The target is a xylose isomerase-like TIM barrel domain-containing protein from Bacteroidota.

Target sequence: MGYHSHNFEFPPIEDIVPYDLLLERTDKELLKMEADLFWITKAGVDPVAYFQKHPGRFPLWHVKDMEKGSEQFAEVGHGIITFDRIFAARQLAGLKHWFVEQDQTSREPFESLAMSRDYILKKNY

Starting minibinder sequence: QRYEEDVTEVIYFPDKARIIIARKYPNGIILFNIYAVSVEKLSDDEYYVIDKDGDEYVFRIRR

This is the structural model for those sequences.
């Protein structure tokens, strides 16, 4: 899929400053970025504040949730990330499409997928 | 622009102009949500989608 490029997944916290500088230094029409909601949150950044800083730069979101305490990946809707608030900012971010990735190497890959999907469908994002 | 993709599954929401596609790869699956202005089911295995920016997608279910 053309807009499914992974070249610009949001890096770990120690790399967020270079990524932020890249967005500030490039032509907004030439560079659109994937926003990984888990990694933005893990970097200690509020995703909505990040969208306010770089409006229109995030047409593609990687939707992941975070487990309280451990900060491991959680199924969407089963962690601490406030998706209602984040999706309310979709126009500011320039949201075009979003996706959920489920790793089938886990012991319960289809159950994890179903949990995330069911939450998403209930919220109607 | 115009995109063509083989996918493993399509979930179509006709009353919401919205489509979710699934693409399987060896170690996982991706669910991909597209906000659309139109979604047309061309056949049992083929969907034509125009998104809110006018980009066109043809998704073909590959078994």
């Amino acid at each position: 899929m053309g807009y499914h490029s992974h070249n610009f997944e949001f890096p770990p916290i120690e790399d967020i400053v270079p990524y932020d500088l890249l967005l500030e230094r490039t032509d907004k029409e030439l560079l659109k970025m994937e926003a990984d909601l888990f990694w933005i949150t893990k970097a200690g950044v509020d995703p909505v504040a990040y969208f306010q800083k770089h409006p229109g730069r995030f047409p593609l979101w990687h939707v992941k949730d975070m487990e309280k305490g451990s900060e491991q990946f959680a199924e969407v809707g089963h962690g601490i990330i406030t998706f209602d608030r984040i999706f309310a900012a979709r126009q500011l971010a320039g949201l075009k499409h979003w996706f959920v990735e489920q790793d089938q190497t886990s012991r319960e890959p289809f159950e994890s997928l179903a949990m995330s999907r069911d939450y998403i469908l209930k919220k109607n994002y | 622009q115009r995109y063509e993709e083989d996918v493993t599954e399509v979930i179509y929401f006709p009353d919401k102009a919205r489509i979710i596609i699934a693409r399987k790869y060896p170690n996982g699956i991706i669910l991909f949500n597209i906000y659309a202005v139109s979604v047309e089911k061309l056949s049992d295995d083929e969907y034509y989608v125009i998104d809110k920016d006018g980009d066109e997608y043809v998704f073909r279910i590959r078994r």

Structures and outcomes here are computed rather than measured, with each mutation's effect inferred from how a predictive model scores the interface.

What does I30R do to the starting design, where I30 sits in the binder's third strand against target F99 and E101? The variant is a better predicted binder and becomes the best design so far. R30 keeps that packing and adds a salt bridge to E101 as the pose shifts. Arginine probably suits this spot because its long stem can lie against the aromatic ring while its tip meets the acid.

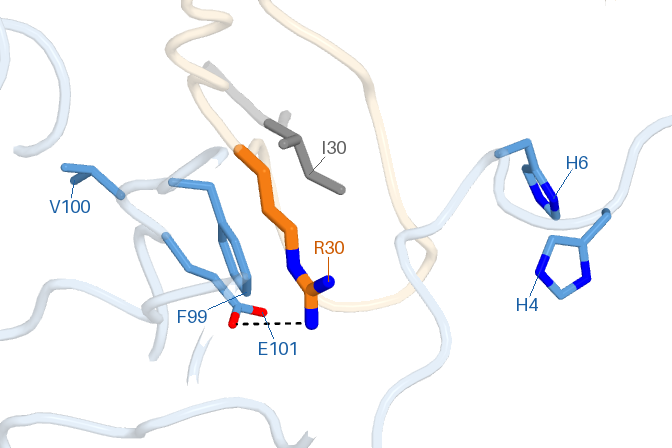
I30R beside target F99, V100 and E101, with the old side chain gray, the new one orange and target residues blue. The close-ups each come from a single predicted structure, whose polar contacts are dashed; only those that persist from model to model count as bonds in the text.

Binder I11, in the first strand, rests on R117 and L121 of a target helix, so how does I11L fare? It comes out ahead in the prediction and is kept. L11 touches only R117, but the binder moves, and its K16 now packs against target L121 and hydrogen-bonds to that residue's backbone. Other contacts are lost, so the gain may reflect the overall fit.

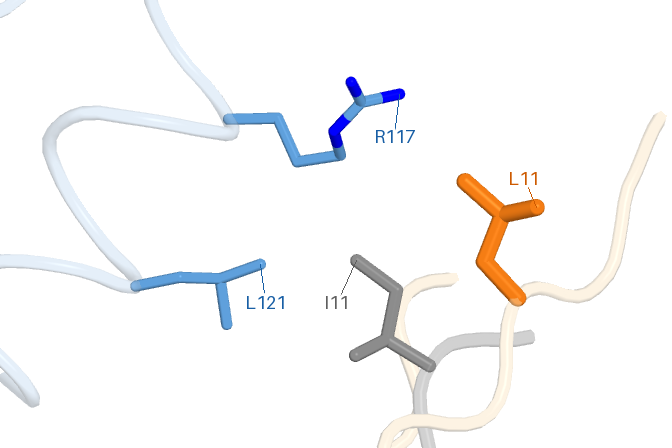
I11L with target R117 and L121.

What if L11F, F13Y and Y57F come together, given that L11 lies on target R117, F13 on L121, and Y57 only grazes H97? The variant is superior by the score, and all three are carried forward. In a shifted pose, F11 stays on R117, Y13 adds a hydrogen bond to R117 while still covering L121, and F57 has no stable target contact. Aromatic rings often pack well on arginine, but no single mutation can be credited.

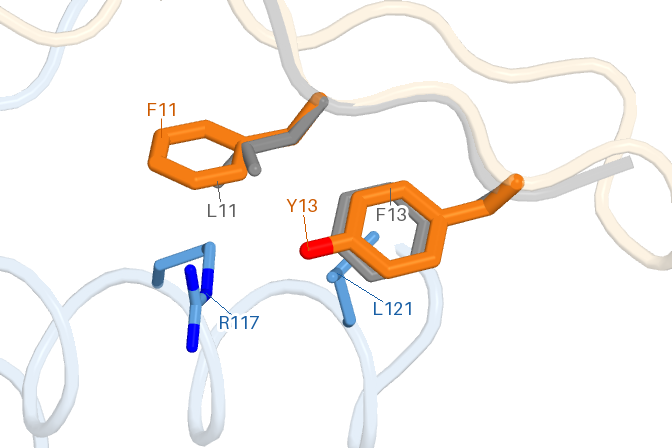
F13Y and L11F near target R117 and L121, with the old binder laid onto the new pose.

Binder Y3 now packs on target R25 and hydrogen-bonds to its backbone; what follows from Y3Q? The prediction hardly changes, and the best design so far stays. Q3 merely brushes target T26, suggesting that the R25 contacts contribute little.

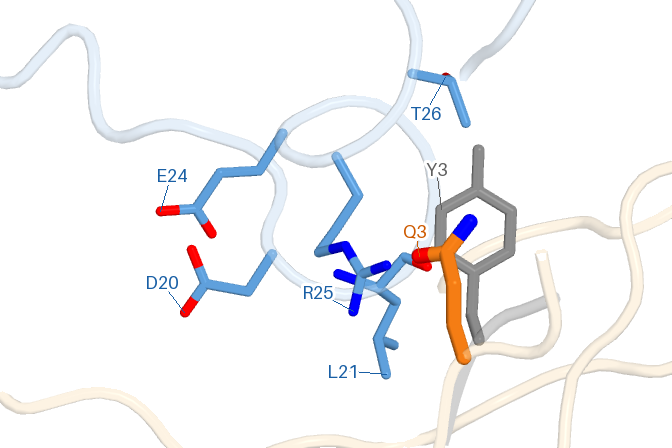
Y3Q near target E24, R25 and T26.

And Y3F, which removes only the hydroxyl from that tyrosine beside target R25? It too scores about the same and is not kept. The pose shifts and F3 makes no lasting target contact, again implying that the link to R25 is dispensable.

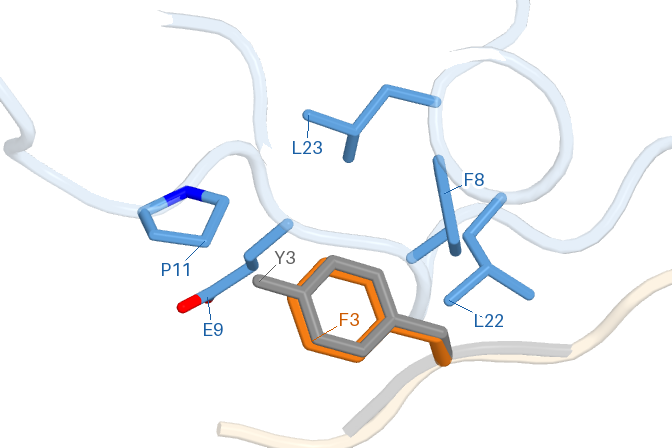
Y3F near target F8, L22 and L23, with the old binder laid onto the new pose.

How does the reversal R30I fare, with R30 touching target Y19 and F99 and salt-bridging E101? This variant is less likely to bind, by the model, so arginine stays. I30 retains only F99, which supports the idea that pairing with E101 helps in this setting.

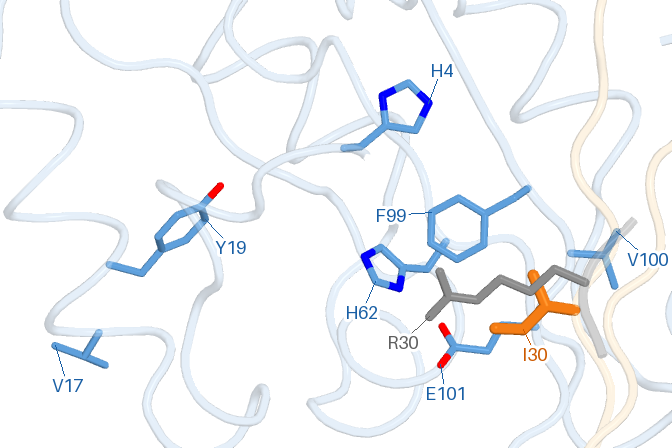
R30I with target Y19, F99 and E101.

What about R23S, in the binder's second strand, where R23 makes only glancing contact with target D20? It comes out behind in the prediction and is dropped. S23 has no stable target contact, and the pose moves. So faint a contact explains little, though the lost positive charge might matter.

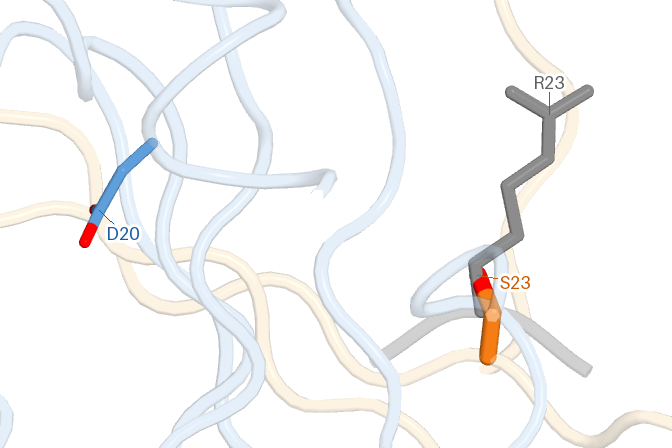
R23S near target D20.

Binder L31 pairs its backbone with target V100 and packs on V100, L113 and R117, so what does L31E do? The variant is more likely to bind, by the model, and becomes the best design so far. E31 keeps the backbone pairing and the L113 contact while forming a salt bridge to R117. In the adjusted pose, binder Y13 also packs on R117, and I20 on R117 and L121. The acid probably helps by complementing the arginine's charge.

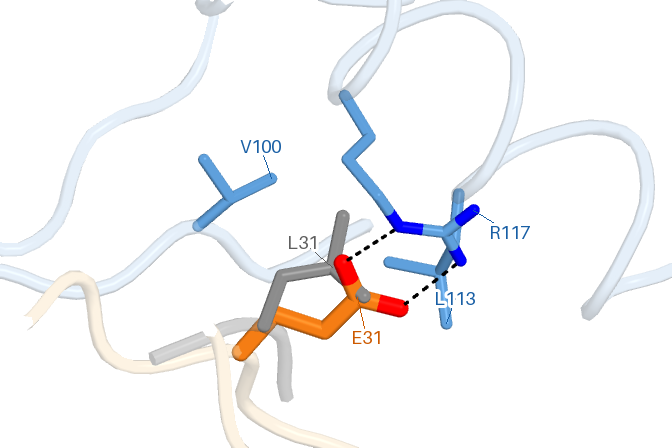
L31E with target V100, L113 and R117.

What comes of combining E5Q, I29L and F32I, when E5 has no stable target contact, I29 rests on target F110 and L113, and F32 on F99? The result is a poorer predicted binder and is set aside. The new residues keep the same partners, although the pose shifts and binder Y13 leaves target R117. Altered side-chain shape could be responsible, but the mutations cannot be separated.

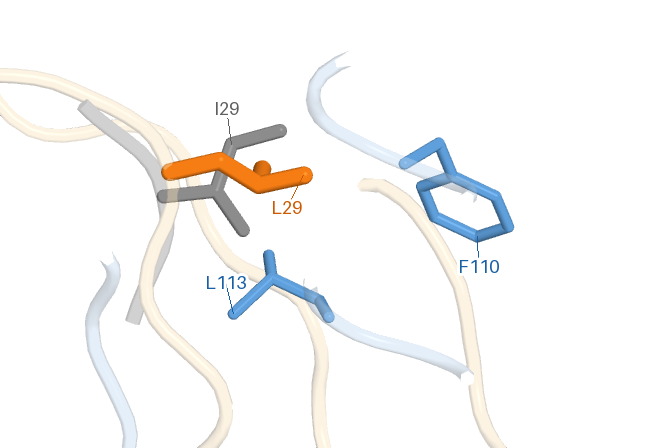
I29L with target F110 and L113.

How does E31F compare, replacing the glutamate that touches target L113 and salt-bridges R117? It is inferior by the score, so E31 remains. F31 holds the backbone pairing with V100 and packs on target F110, L113 and R117, while binder F11 loses R117. Broader nonpolar contact apparently does not repay the lost charge pair.

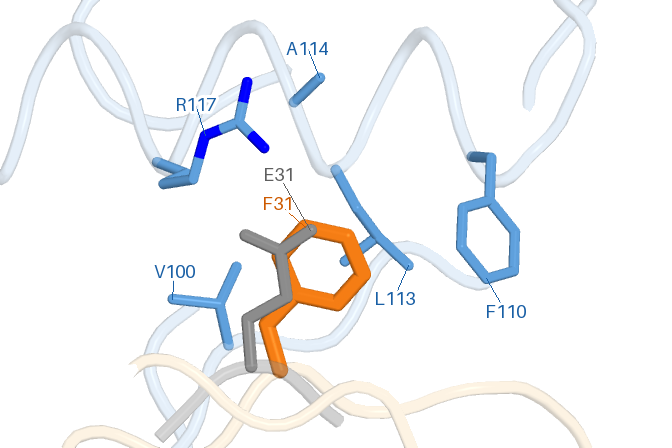
E31F with target V100, F110, L113 and R117.

What happens with E4D, K16Y and F32L, where E4 lacks a lasting target contact, K16 packs on and hydrogen-bonds to target L121, and F32 lies on F99? The variant falls far behind in the prediction and is discarded. D4 still has no partner and L32 still meets F99. Y16 touches L121 without the hydrogen bond, and binder I20 slips off L121. A looser hold on the helix may contribute, as may the missing ring at position 32.

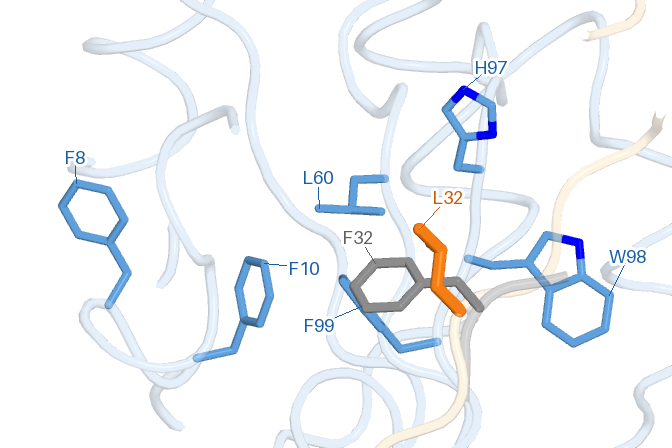
F32L with target L60, H97, W98 and F99.

Binder Y13 currently packs on target R117 and L121; what is the effect of Y13F? The prediction is essentially level, and tyrosine stays. F13 makes the same contacts, so the ring seems to suffice without the hydroxyl.

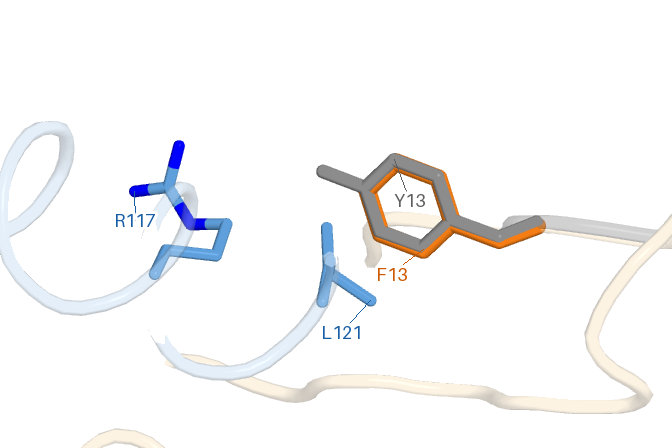
Y13F with target R117 and L121.

What does R23D do, now that R23 has no stable target contact? The variant is a poorer predicted binder and is not adopted. D23 has no partner either, although the shifted pose brings binder Y25 to target E101 and D103. The contacts do not explain the decline. Since serine also scores lower here, arginine may support the binder's fold or overall charge.

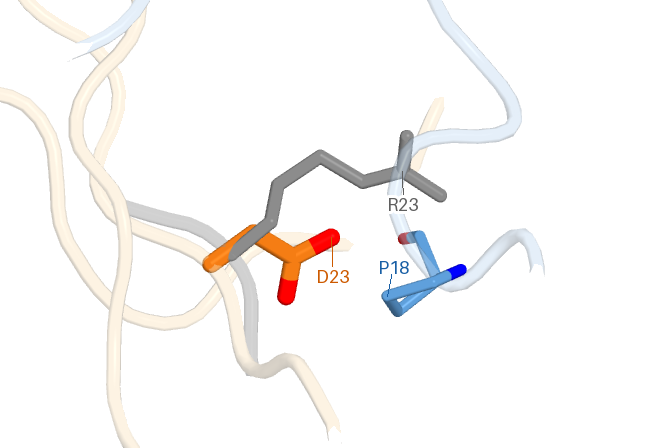
R23D near target P18, with the old binder laid onto the new pose.

How does F32M alone fare, at the ring that lies on target F99? The model rates it less likely to bind, and F32 is retained. M32 still touches F99, but binder Y13 loses target R117, R18 loses its hydrogen bond to N124, and I20 loses L121. A rigid ring may seat the binder better than a flexible chain, which also fits the variants containing F32I and F32L.

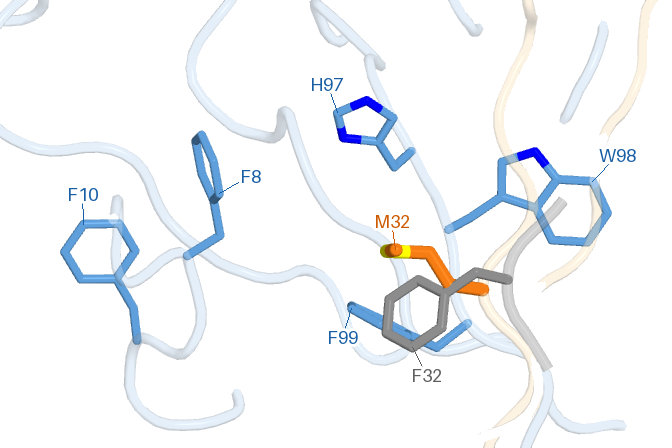
F32M with target H97, W98 and F99.

What does Y3Q do in the present design, where Y3 has no lasting target contact? This time it is far inferior by the score and is rejected. Q3 has no partner either, yet the binder moves: F57 and F59 reach target H97, while Y13, R18 and I20 lose their links to target R117, N124 and L121, respectively. Nothing local explains this, and the earlier neutral result suggests that the effect depends on the rest of the sequence.

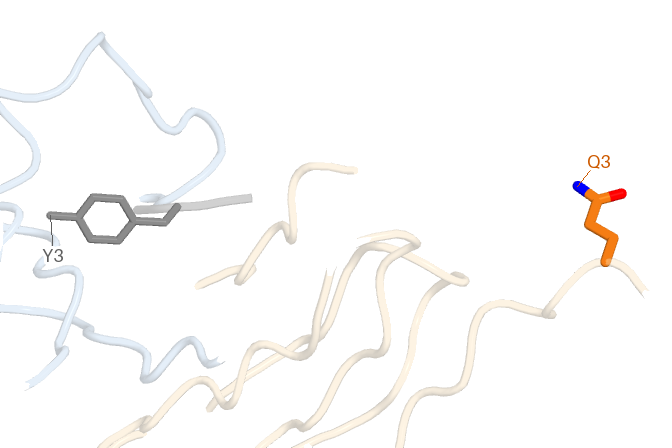
Y3Q with the old binder laid onto the new pose and no target residue close enough to draw.

What of I20Y, I29V and R30I together, with I20 on target R117 and L121, I29 on F110 and L113, and R30 on F99 and salt-bridged to E101? The variant roughly ties in the prediction and is not carried forward. Y20 keeps the same partners, and I30 keeps its packing but loses the salt bridge. V29 adds target P109 and a backbone hydrogen bond with Q102, while binder T8 and E9 reach F110. These gains may offset the lost charge pair.

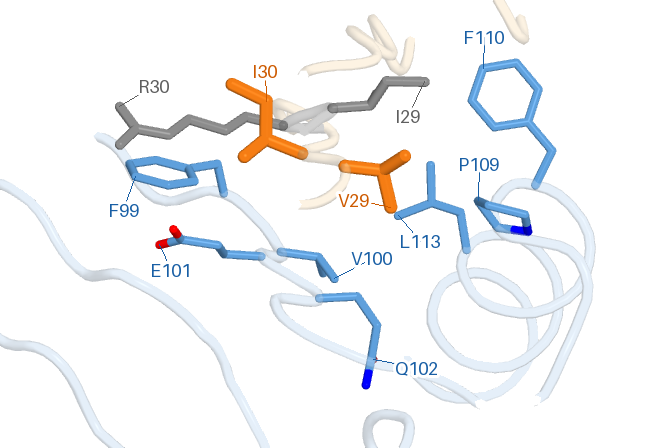
I29V and R30I with target F99, E101, Q102, P109, F110 and L113.

How do E5Y, E31Y and Y35W fare, when E5 has no stable partner, E31 salt-bridges target R117, and Y35 hydrogen-bonds to target R90, W98 and the Y125 backbone? The variant is a far poorer predicted binder and is dropped. The model cannot place it with confidence, so its contacts are unknown. Losing the acid at 31 and the hydroxyl at 35 could both matter, but neither is isolated.

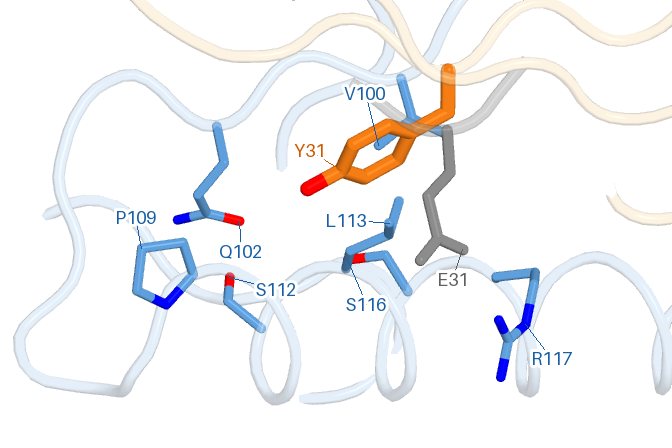
E31Y with target V100, L113 and R117.

What does R30K do to the residue that packs on target F99 and salt-bridges E101? The score is about even, and arginine stays. K30 reproduces both interactions despite a shift in pose, suggesting that either long, positive side chain serves.

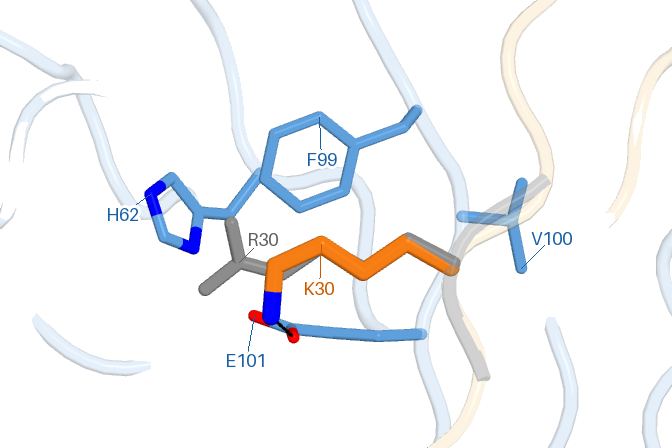
R30K with target F99, V100 and E101.

The best design overall carries I11F, F13Y, I30R, L31E and Y57F. It comes out far ahead of the start in the prediction, and its interface is modelled with confidence.

Final sequence: QRYEEDVTEVFYYPDKARIIIARKYPNGIREFNIYAVSVEKLSDDEYYVIDKDGDEFVFRIRR

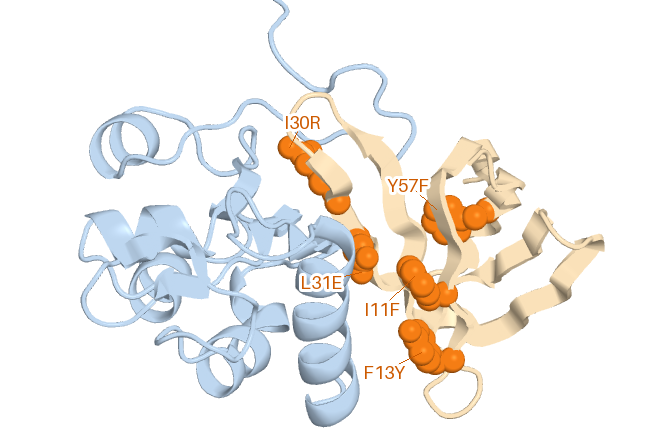
The whole final complex, with the target pale blue, the binder pale orange and side chains that differ from the start as orange spheres.

The predictions favor a binder strand that pairs through its backbone, at positions 31 and 33, with target V100 and W98. Along it, they favor arginine or lysine at 30 for target E101, glutamate at 31 for R117, and phenylalanine at 32 for F99. Nonpolar binder residues at 11, 13, 20 and 29 cover the target helix at F110, L113, R117 and L121, with either phenylalanine or tyrosine serving at 13. Binder K16, R18 and Y35 supply hydrogen bonds around target L121, N124 and Y125, and D53 pairs with K96, though none of these is mutated alone.

The predictions argue against a ring at 31, an aliphatic side chain at 32, and losing the charge at 30 without compensation. They also favor keeping binder R23 and, in the final sequence, Y3, even though neither has a stable contact with the target.